Q: The target is a lipocalin-like domain-containing protein from Pseudomonadota.

Target sequence: MTLVGAWLVDETDELALARLGNVLLEFDESGGLRYTIREHDKRQIINLRYRVEGSTIVTDQPSAPQVERTQFSFAEDGVLTLAFGGIPYRFVRAPGS

Starting nanobody, numbered sequentially like the target: DVQLVESGGGLVHPGGSLRLSCAASGRTASTKAMGWFRQAPGKDREFVAAIRLSGGSTYYADSVQGRFTISRDNDKNSVYLQMNSLKPEDTAVYYCAAHEPWLITPKELGYDYWGRGTQVTVSS

Computed backbone of the complex, before any changes:
């Protein structure tokens, strides 16, 4: 399984929908991470950089002294799990990606 | 835990400006995003604005876009809400909120820590 591609919050993960909302994550091969906040009639895109260190996604800004570290894993059904504050949130591959 | 304290509320005439401040203390290193919500009497609490503490990306409710500006000062563990062109419908208690995911969100349930609020009143 590879992180590269597009991921949506798993609709069966009610906690993730309630806490994160309709988020689309796009990891490209060049270290770009783009996330789109998809609310009912509004979309906003936020662009980040990422790299993978073992089971950790490291996101940062080029000039920033601080990085964010997120544990990730793939379930047997191919679902991506991201852990924030020890809470796992489930993401599924976006259709047609 | 993280403690959030708002300040800067008050009474202002329509068209006026106010600047709200929110100071964070405690275990602030685990917090990656902060925002503002507001609650008018008899209404549900609604999202106003959020900022990603690393990098400073922002997200605004449509009702305040272009009039309000959220900003941060990480050295002071603080965020600010500059409110311009205030209208009577902006009257509310304004709450600072913070959460651990670096994904900013307009969802109230996404925020782990809350201040006690500061009153903003826009009236003739």
């Amino acid at each position: 399984m590879t992180l590269v591609g597009a991921w949506l919050v798993d609709e069966t993960d009610e906690l993730a929908l309630a806490r994160l909302g309709n988020v689309l994550l796009e990891f490209d091969e060049s270290g770009g991470l783009r996330y789109t906040i998809r609310e009912h009639d509004k979309r906003q895109i936020i662009n980040l950089r990422y790299r993978v260190e073992g089971s950790t996604i490291v996101t940062d800004q080029p000039s920033a002294p601080q990085v964010e570290r997120t544990q990730f894993s793939f379930a047997e059904d191919g679902v991506l799990t991201l852990a924030f504050g020890g809470i796992p949130y489930r993401f599924v591959r976006a259709p047609g990606s | 835990d993280v403690q959030l304290v708002e300040s800067g509320g008050g009474l202002v005439h329509p068209g006026g400006s106010l600047r709200l401040s929110c100071a964070a203390s405690g275990r602030t290193a685990s917090t990656k995003a902060m925002g503002w919500f507001r609650q008018a009497p008899g209404k549900d609490r609604e999202f106003v604005a959020a900022i990603r503490l690393s990098g400073g990306s922002t997200y605004y409710a449509d009702s305040v876009q272009g009039r309000f500006t959220i900003s941060r000062d990480n050295d002071k563990n603080s965020v600010y809400l500059q409110m311009n062109s205030l209208k009577p419908e902006d009257t509310a208690v304004y709450y600072c909120a913070a959460h651990e995911p670096w994904l900013i969100t307009p969802k109230e349930l996404g925020y782990d820590y809350w201040g006690r609020g500061t009153q903003v009143t826009v009236s003739s």

A: Everything said here about structure and binding comes from computed predictions, not measurements.

Q: The first trial changes the nanobody by Ser54Ile + Pro101Ser + Pro106Lys. What happens?

A: The modelled interface deteriorates. In CDR2, Ile54 packs against target Gln66 and Glu68, which serine only grazed. In CDR3, Lys106 still meets target Glu39, but Ser101 keeps only target Phe84, and both it and binder Thr105 lose target Leu20. Removing prolines may loosen the loop, though no change is isolated.

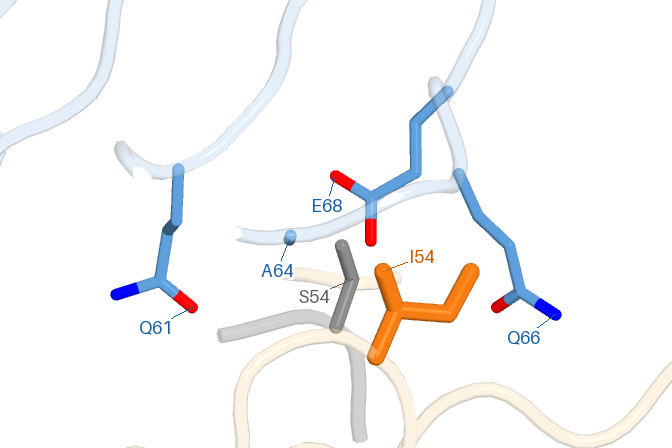
Ser54Ile near target Gln61, Ala64, Gln66 and Glu68, with the old side chain gray, the new one orange and target residues blue. Only one of the repeated predictions is pictured each time, with dashes for its possible hydrogen bonds; some don't hold up in repeat predictions, and the text doesn't count them.

Q: And Pro106Lys alone?

A: It is predicted to impair binding. Lysine adds a salt bridge to target Glu39, and binder Tyr59 gains a hydrogen bond there, but binder Lys107 loses its own bridge to that glutamate. The new charge seems merely to replace its neighbor while sacrificing proline's rigidity.

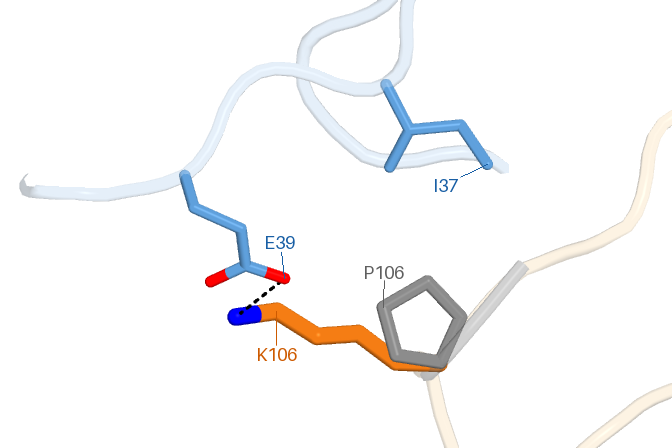
Pro106Lys beside target Ile37 and Glu39.

Q: What about Tyr59Leu + Thr105Ser + Gly110Ser?

A: This variant is expected to be a weaker binder. In CDR2, Leu59 keeps target Ile37 and Gln44 but no longer reaches Lys42. Ser105, lacking threonine's methyl group, loses both packing and a hydrogen bond with target Leu20. Ser110 gains a backbone hydrogen bond to target Arg19, apparently too little compensation.

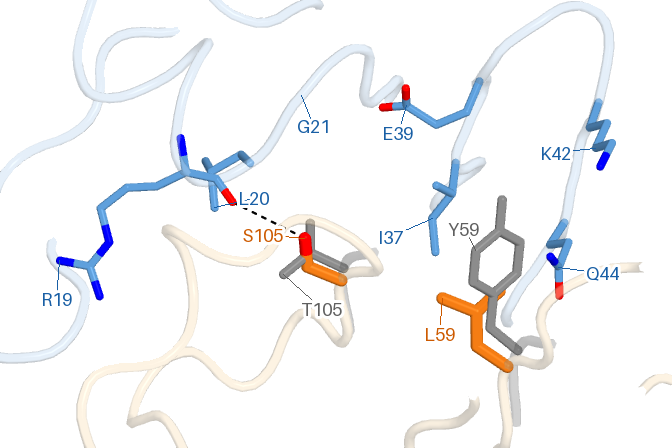
Tyr59Leu and Thr105Ser with target Arg19, Leu20, Ile37, Lys42 and Gln44.

Q: How does Tyr59His + Leu109Ile fare?

A: The modelled interface deteriorates. His59 hydrogen-bonds to target Glu39 and Gln44 but, like leucine, loses Lys42, suggesting that tyrosine's reach matters. In CDR3, Ile109 stays on target Ala18 yet drops the backbone hydrogen bond to Arg19. Either change could be responsible.

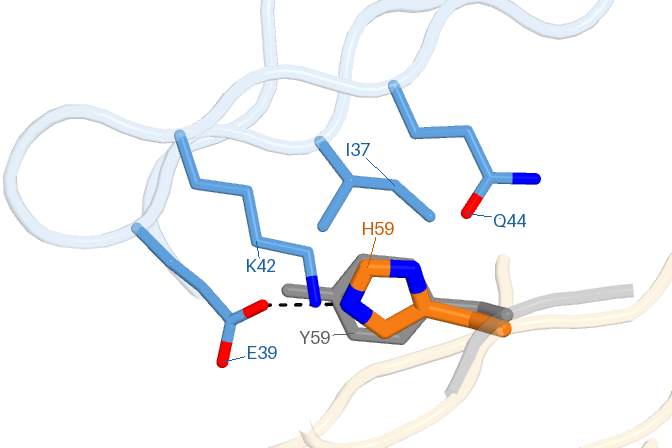
Tyr59His among target Ile37, Glu39, Lys42 and Gln44.

Q: What does Gly55Asp + Ser57Arg + Ile104Ala do?

A: It is predicted to impair binding severely, and no reliable bound arrangement emerges. Binder Gly55 lay at the edge of target Gln61, Ser57 rested on target Ile46, and Ile104 covered both Ile37 and Ile46. Alanine would leave that hydrophobic strand surface underfilled, but the new CDR2 charges could also be at fault.

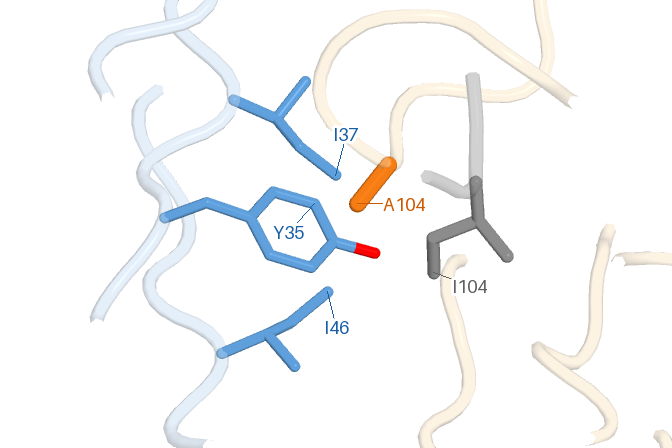
Ile104Ala laid onto the earlier design's pose, with target Tyr35, Ile37 and Ile46.

Q: And Arg52Tyr + Lys107Phe?

A: A much weaker binder is expected, again without a trustworthy placement. Binder Arg52 packed on target Leu48 and paired with Glu68, while Lys107 lay along target Ala18, Arg19 and Gly21 and paired with Glu39. Neutral rings cannot form those salt bridges and may fit poorly.

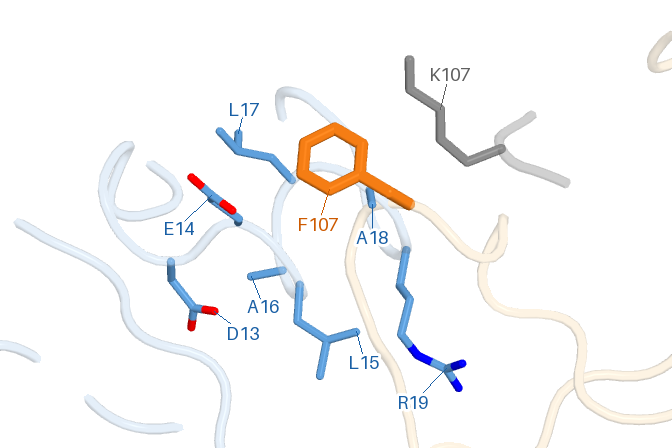
Lys107Phe laid onto the earlier design's pose, beside target residues Asp13 through Arg19.

Q: What comes of Ser57Asp + Leu103Tyr?

A: The modelled interface improves, and this design becomes the template. Asp57 stays on target Ile46, and Tyr103 meets target Leu20, Tyr35 and Phe84 as leucine did. The larger ring plausibly fills this hydrophobic patch better, though the two changes arrive together. Binder Arg52 gives up its bridge to target Glu68 and settles against Ile46.

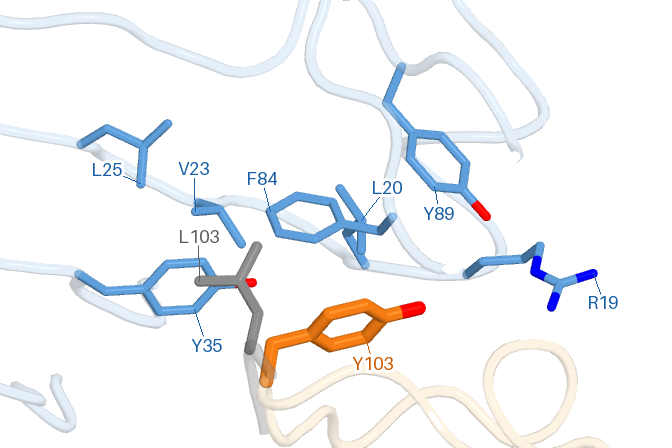
Leu103Tyr among target Leu20, Val23, Leu25, Tyr35, Phe84 and Tyr89.

Q: What if Tyr103Leu is made on that template?

A: The modelled interface deteriorates sharply. Leu103 holds no consistent contact with the target, the nanobody shifts, and binder Arg52 leaves target Ile46. Leucine did pack here in the starting design, so the tyrosine appears crucial at least when Asp57 is present.

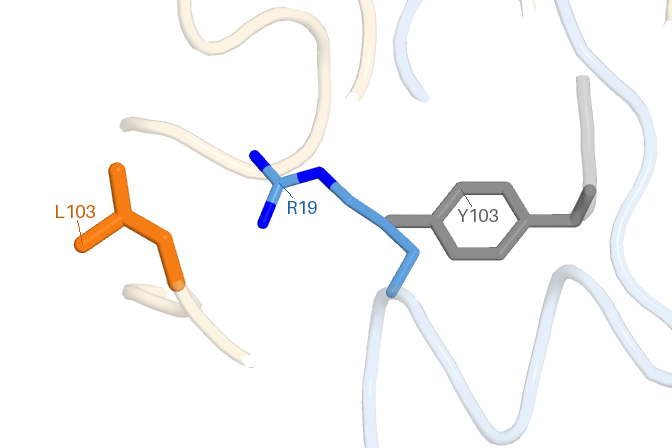
Tyr103Leu near target Arg19, with the old binder laid onto the new pose.

Q: What about Thr105Ile + Pro106Tyr + Lys107Asn?

A: The combination is predicted to impair binding greatly, leaving the complex's geometry uncertain. Isoleucine lacks the hydroxyl with which Thr105 bonded to the backbone of target Arg19 and Leu20. Tyrosine replaces a compact proline against target Glu39, and asparagine removes the charge that paired with it. Their separate costs are unknown.

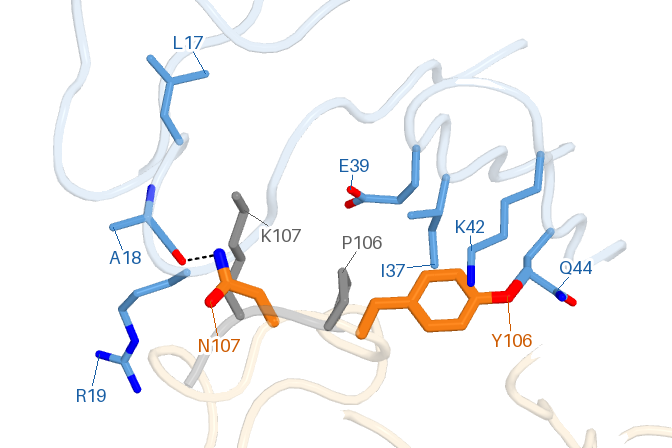
Lys107Asn and Pro106Tyr with target Ala18, Arg19, Ile37 and Glu39.

Q: How does Leu109Glu do?

A: It is expected to make a stronger binder and is carried forward. Glu109 keeps the packing on target Ala18 and restores a backbone hydrogen bond to Arg19 that the template had lost. An acid may suit the neighborhood of that arginine, but no salt bridge appears from Glu109, so the charge explanation is tentative.

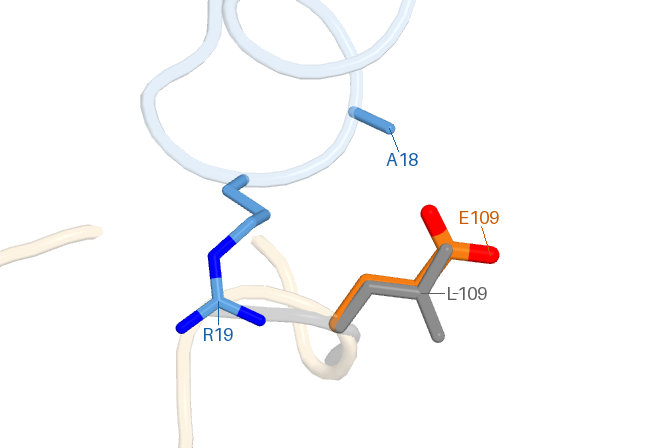
Leu109Glu beside target Ala18 and Arg19.

Q: And Ile104Leu?

A: Predicted binding is essentially unchanged, so the template keeps isoleucine. Leu104 holds target Ile46 but lets go of Ile37. The position seems to accept either branching pattern in a hydrophobic side chain of this size.

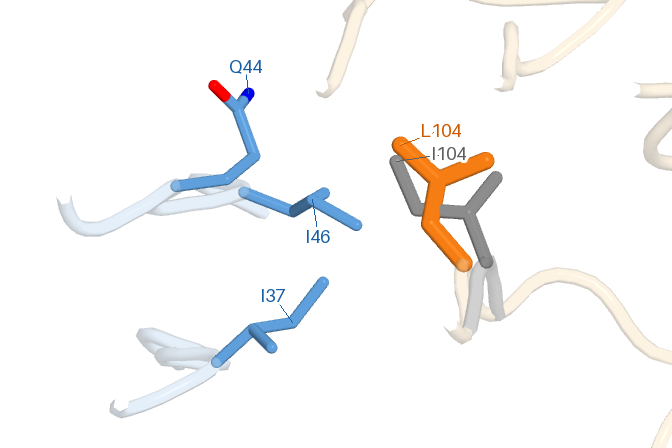
Ile104Leu near target Ile37, Gln44 and Ile46.

Q: What follows from Trp102Phe + Glu109Lys?

A: The modelled interface deteriorates. Phe102 retains tryptophan's packing on target Tyr35, Leu48, Glu68 and Phe84, but trades the hydrogen bond to Thr70 for a backbone bond to Glu68. Lys109 keeps glutamate's contacts while bringing positive charge near target Arg19. Either the smaller ring or the charge reversal could explain the loss.

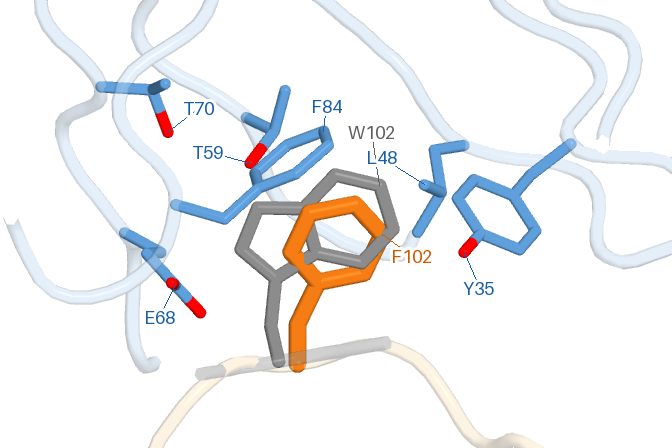
Trp102Phe among target Tyr35, Leu48, Thr59, Glu68, Thr70 and Phe84.

Q: What about Gly55Asp + Pro106Asp?

A: This pair is expected to give a far weaker binder. Pro106 packed on target Ile37 and Glu39, whereas Asp106 loses that packing and puts a negative charge beside the glutamate. Asp55 only brushes target Gln61, Pro62 and Ser63, and binder Asp57 leaves target Ile46. Repulsion is a likely contributor, though Asp55 may share the blame.

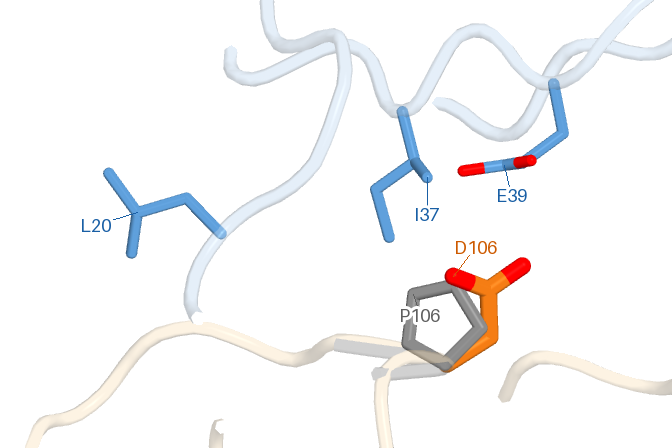
Pro106Asp with target Leu20, Ile37 and Glu39.

Q: And Asp57Thr + Pro101Tyr?

A: The modelled interface deteriorates badly. Thr57 preserves aspartate's packing on target Ile46 and its hydrogen bond to Gln61. Tyr101 keeps target Phe84 and adds Gly85, while binder Lys107 loses its bridge to target Glu39. These modest differences do not explain so large a drop.

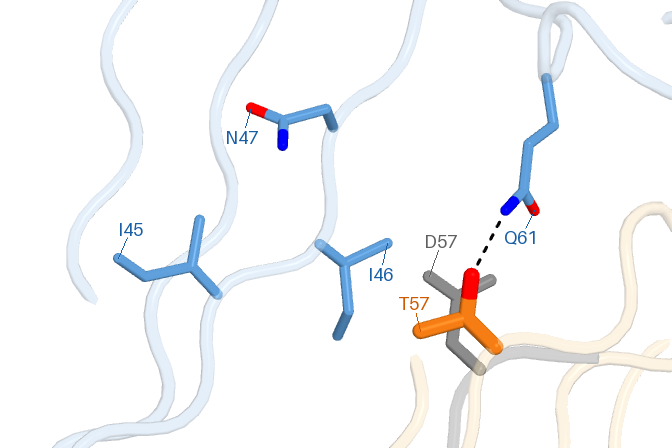
Asp57Thr near target Ile45, Ile46, Asn47 and Gln61.

Q: What does Lys32Arg + Pro101Gln + Ile104Leu do?

A: It is predicted to improve binding, and all three changes enter the template. In CDR1, Arg32 packs on target Glu68 and forms a salt bridge, where the template's lysine hardly reached. Gln101 keeps target Phe84 and hydrogen-bonds to the backbone of Gly85. Leu104 stays on target Ile46, leaves Ile37 and gains a backbone bond to Tyr35. Because Ile104Leu was neutral alone, the other changes probably matter more, even though binder Lys107 loses its bridge to target Glu39.

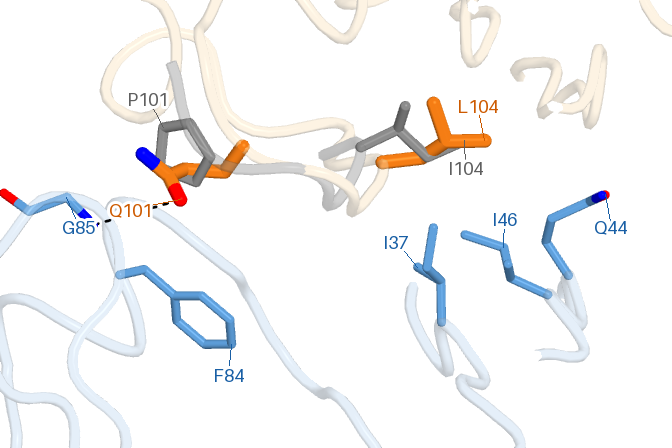
Ile104Leu and Pro101Gln with target Ile37, Gln44, Ile46, Phe84 and Gly85.

Q: How does Arg52Thr + Tyr103Met fare?

A: A much weaker binder is expected. Arg52 packed on target Ile46 and hydrogen-bonded to Gln61, but the short threonine makes no lasting contact. Met103 keeps target Tyr35 and Phe84 while swapping Leu20 for Val23. Binder Arg32 also loses its packing on target Glu68, and Gln101 its bond to Gly85, suggesting a wider disturbance.

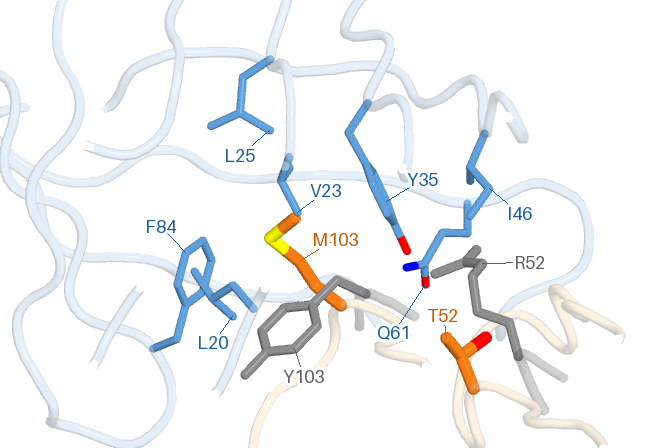
Tyr103Met and Arg52Thr with target Leu20, Val23, Tyr35, Ile46, Gln61 and Phe84.

Q: Which design is best overall?

A: The template carrying Lys32Arg + Ser57Asp + Pro101Gln + Leu103Tyr + Ile104Leu + Leu109Glu. It is expected to be a far stronger binder than the start, and its interface is modelled with confidence.

Its sequence is: DVQLVESGGGLVHPGGSLRLSCAASGRTASTRAMGWFRQAPGKDREFVAAIRLSGGDTYYADSVQGRFTISRDNDKNSVYLQMNSLKPEDTAVYYCAAHEQWYLTPKEEGYDYWGRGTQVTVSS

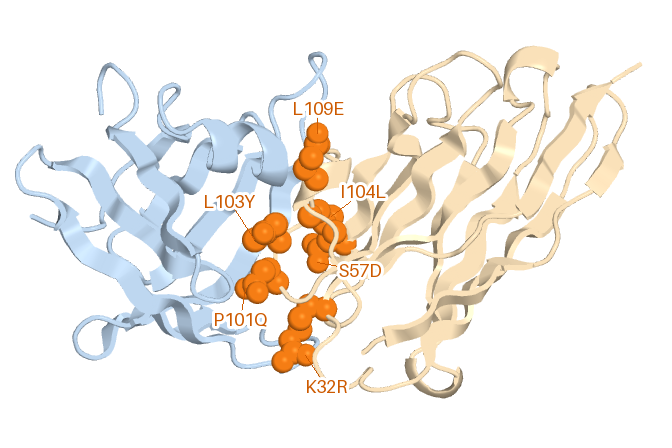
The whole final complex, with the target pale blue, the binder pale orange and side chains that differ from the start as orange spheres.

Q: What does this target want from a binder?

A: The predictions favor a hydrophobic CDR3 core, with large aromatics, Trp102 and Tyr103, against target Leu20, Leu33, Tyr35, Leu48 and Phe84, and leucine or isoleucine at binder position 104 over target Ile46. Binder Thr105 supplies a hydroxyl for the backbone of target Arg19 and Leu20, compact Pro106 sits on target Ile37 and Glu39, and Lys107 and Glu109 lie against target Ala18.

Around that core, they favor long polar side chains: binder Arg32 toward target Glu68, Arg52 toward Ile46 and Gln61, and Gln101 toward the Gly85 backbone. Binder Tyr59 spans target Ile37, Lys42 and Gln44.

They disfavor lysine at binder position 106 and, alongside Asp57, leucine at 103. With less certainty, since these changes came in combinations, they argue against acids at binder positions 55 and 106, replacing Arg52, Tyr59, Thr105 or Lys107, and shrinking the side chains at 102 and 104.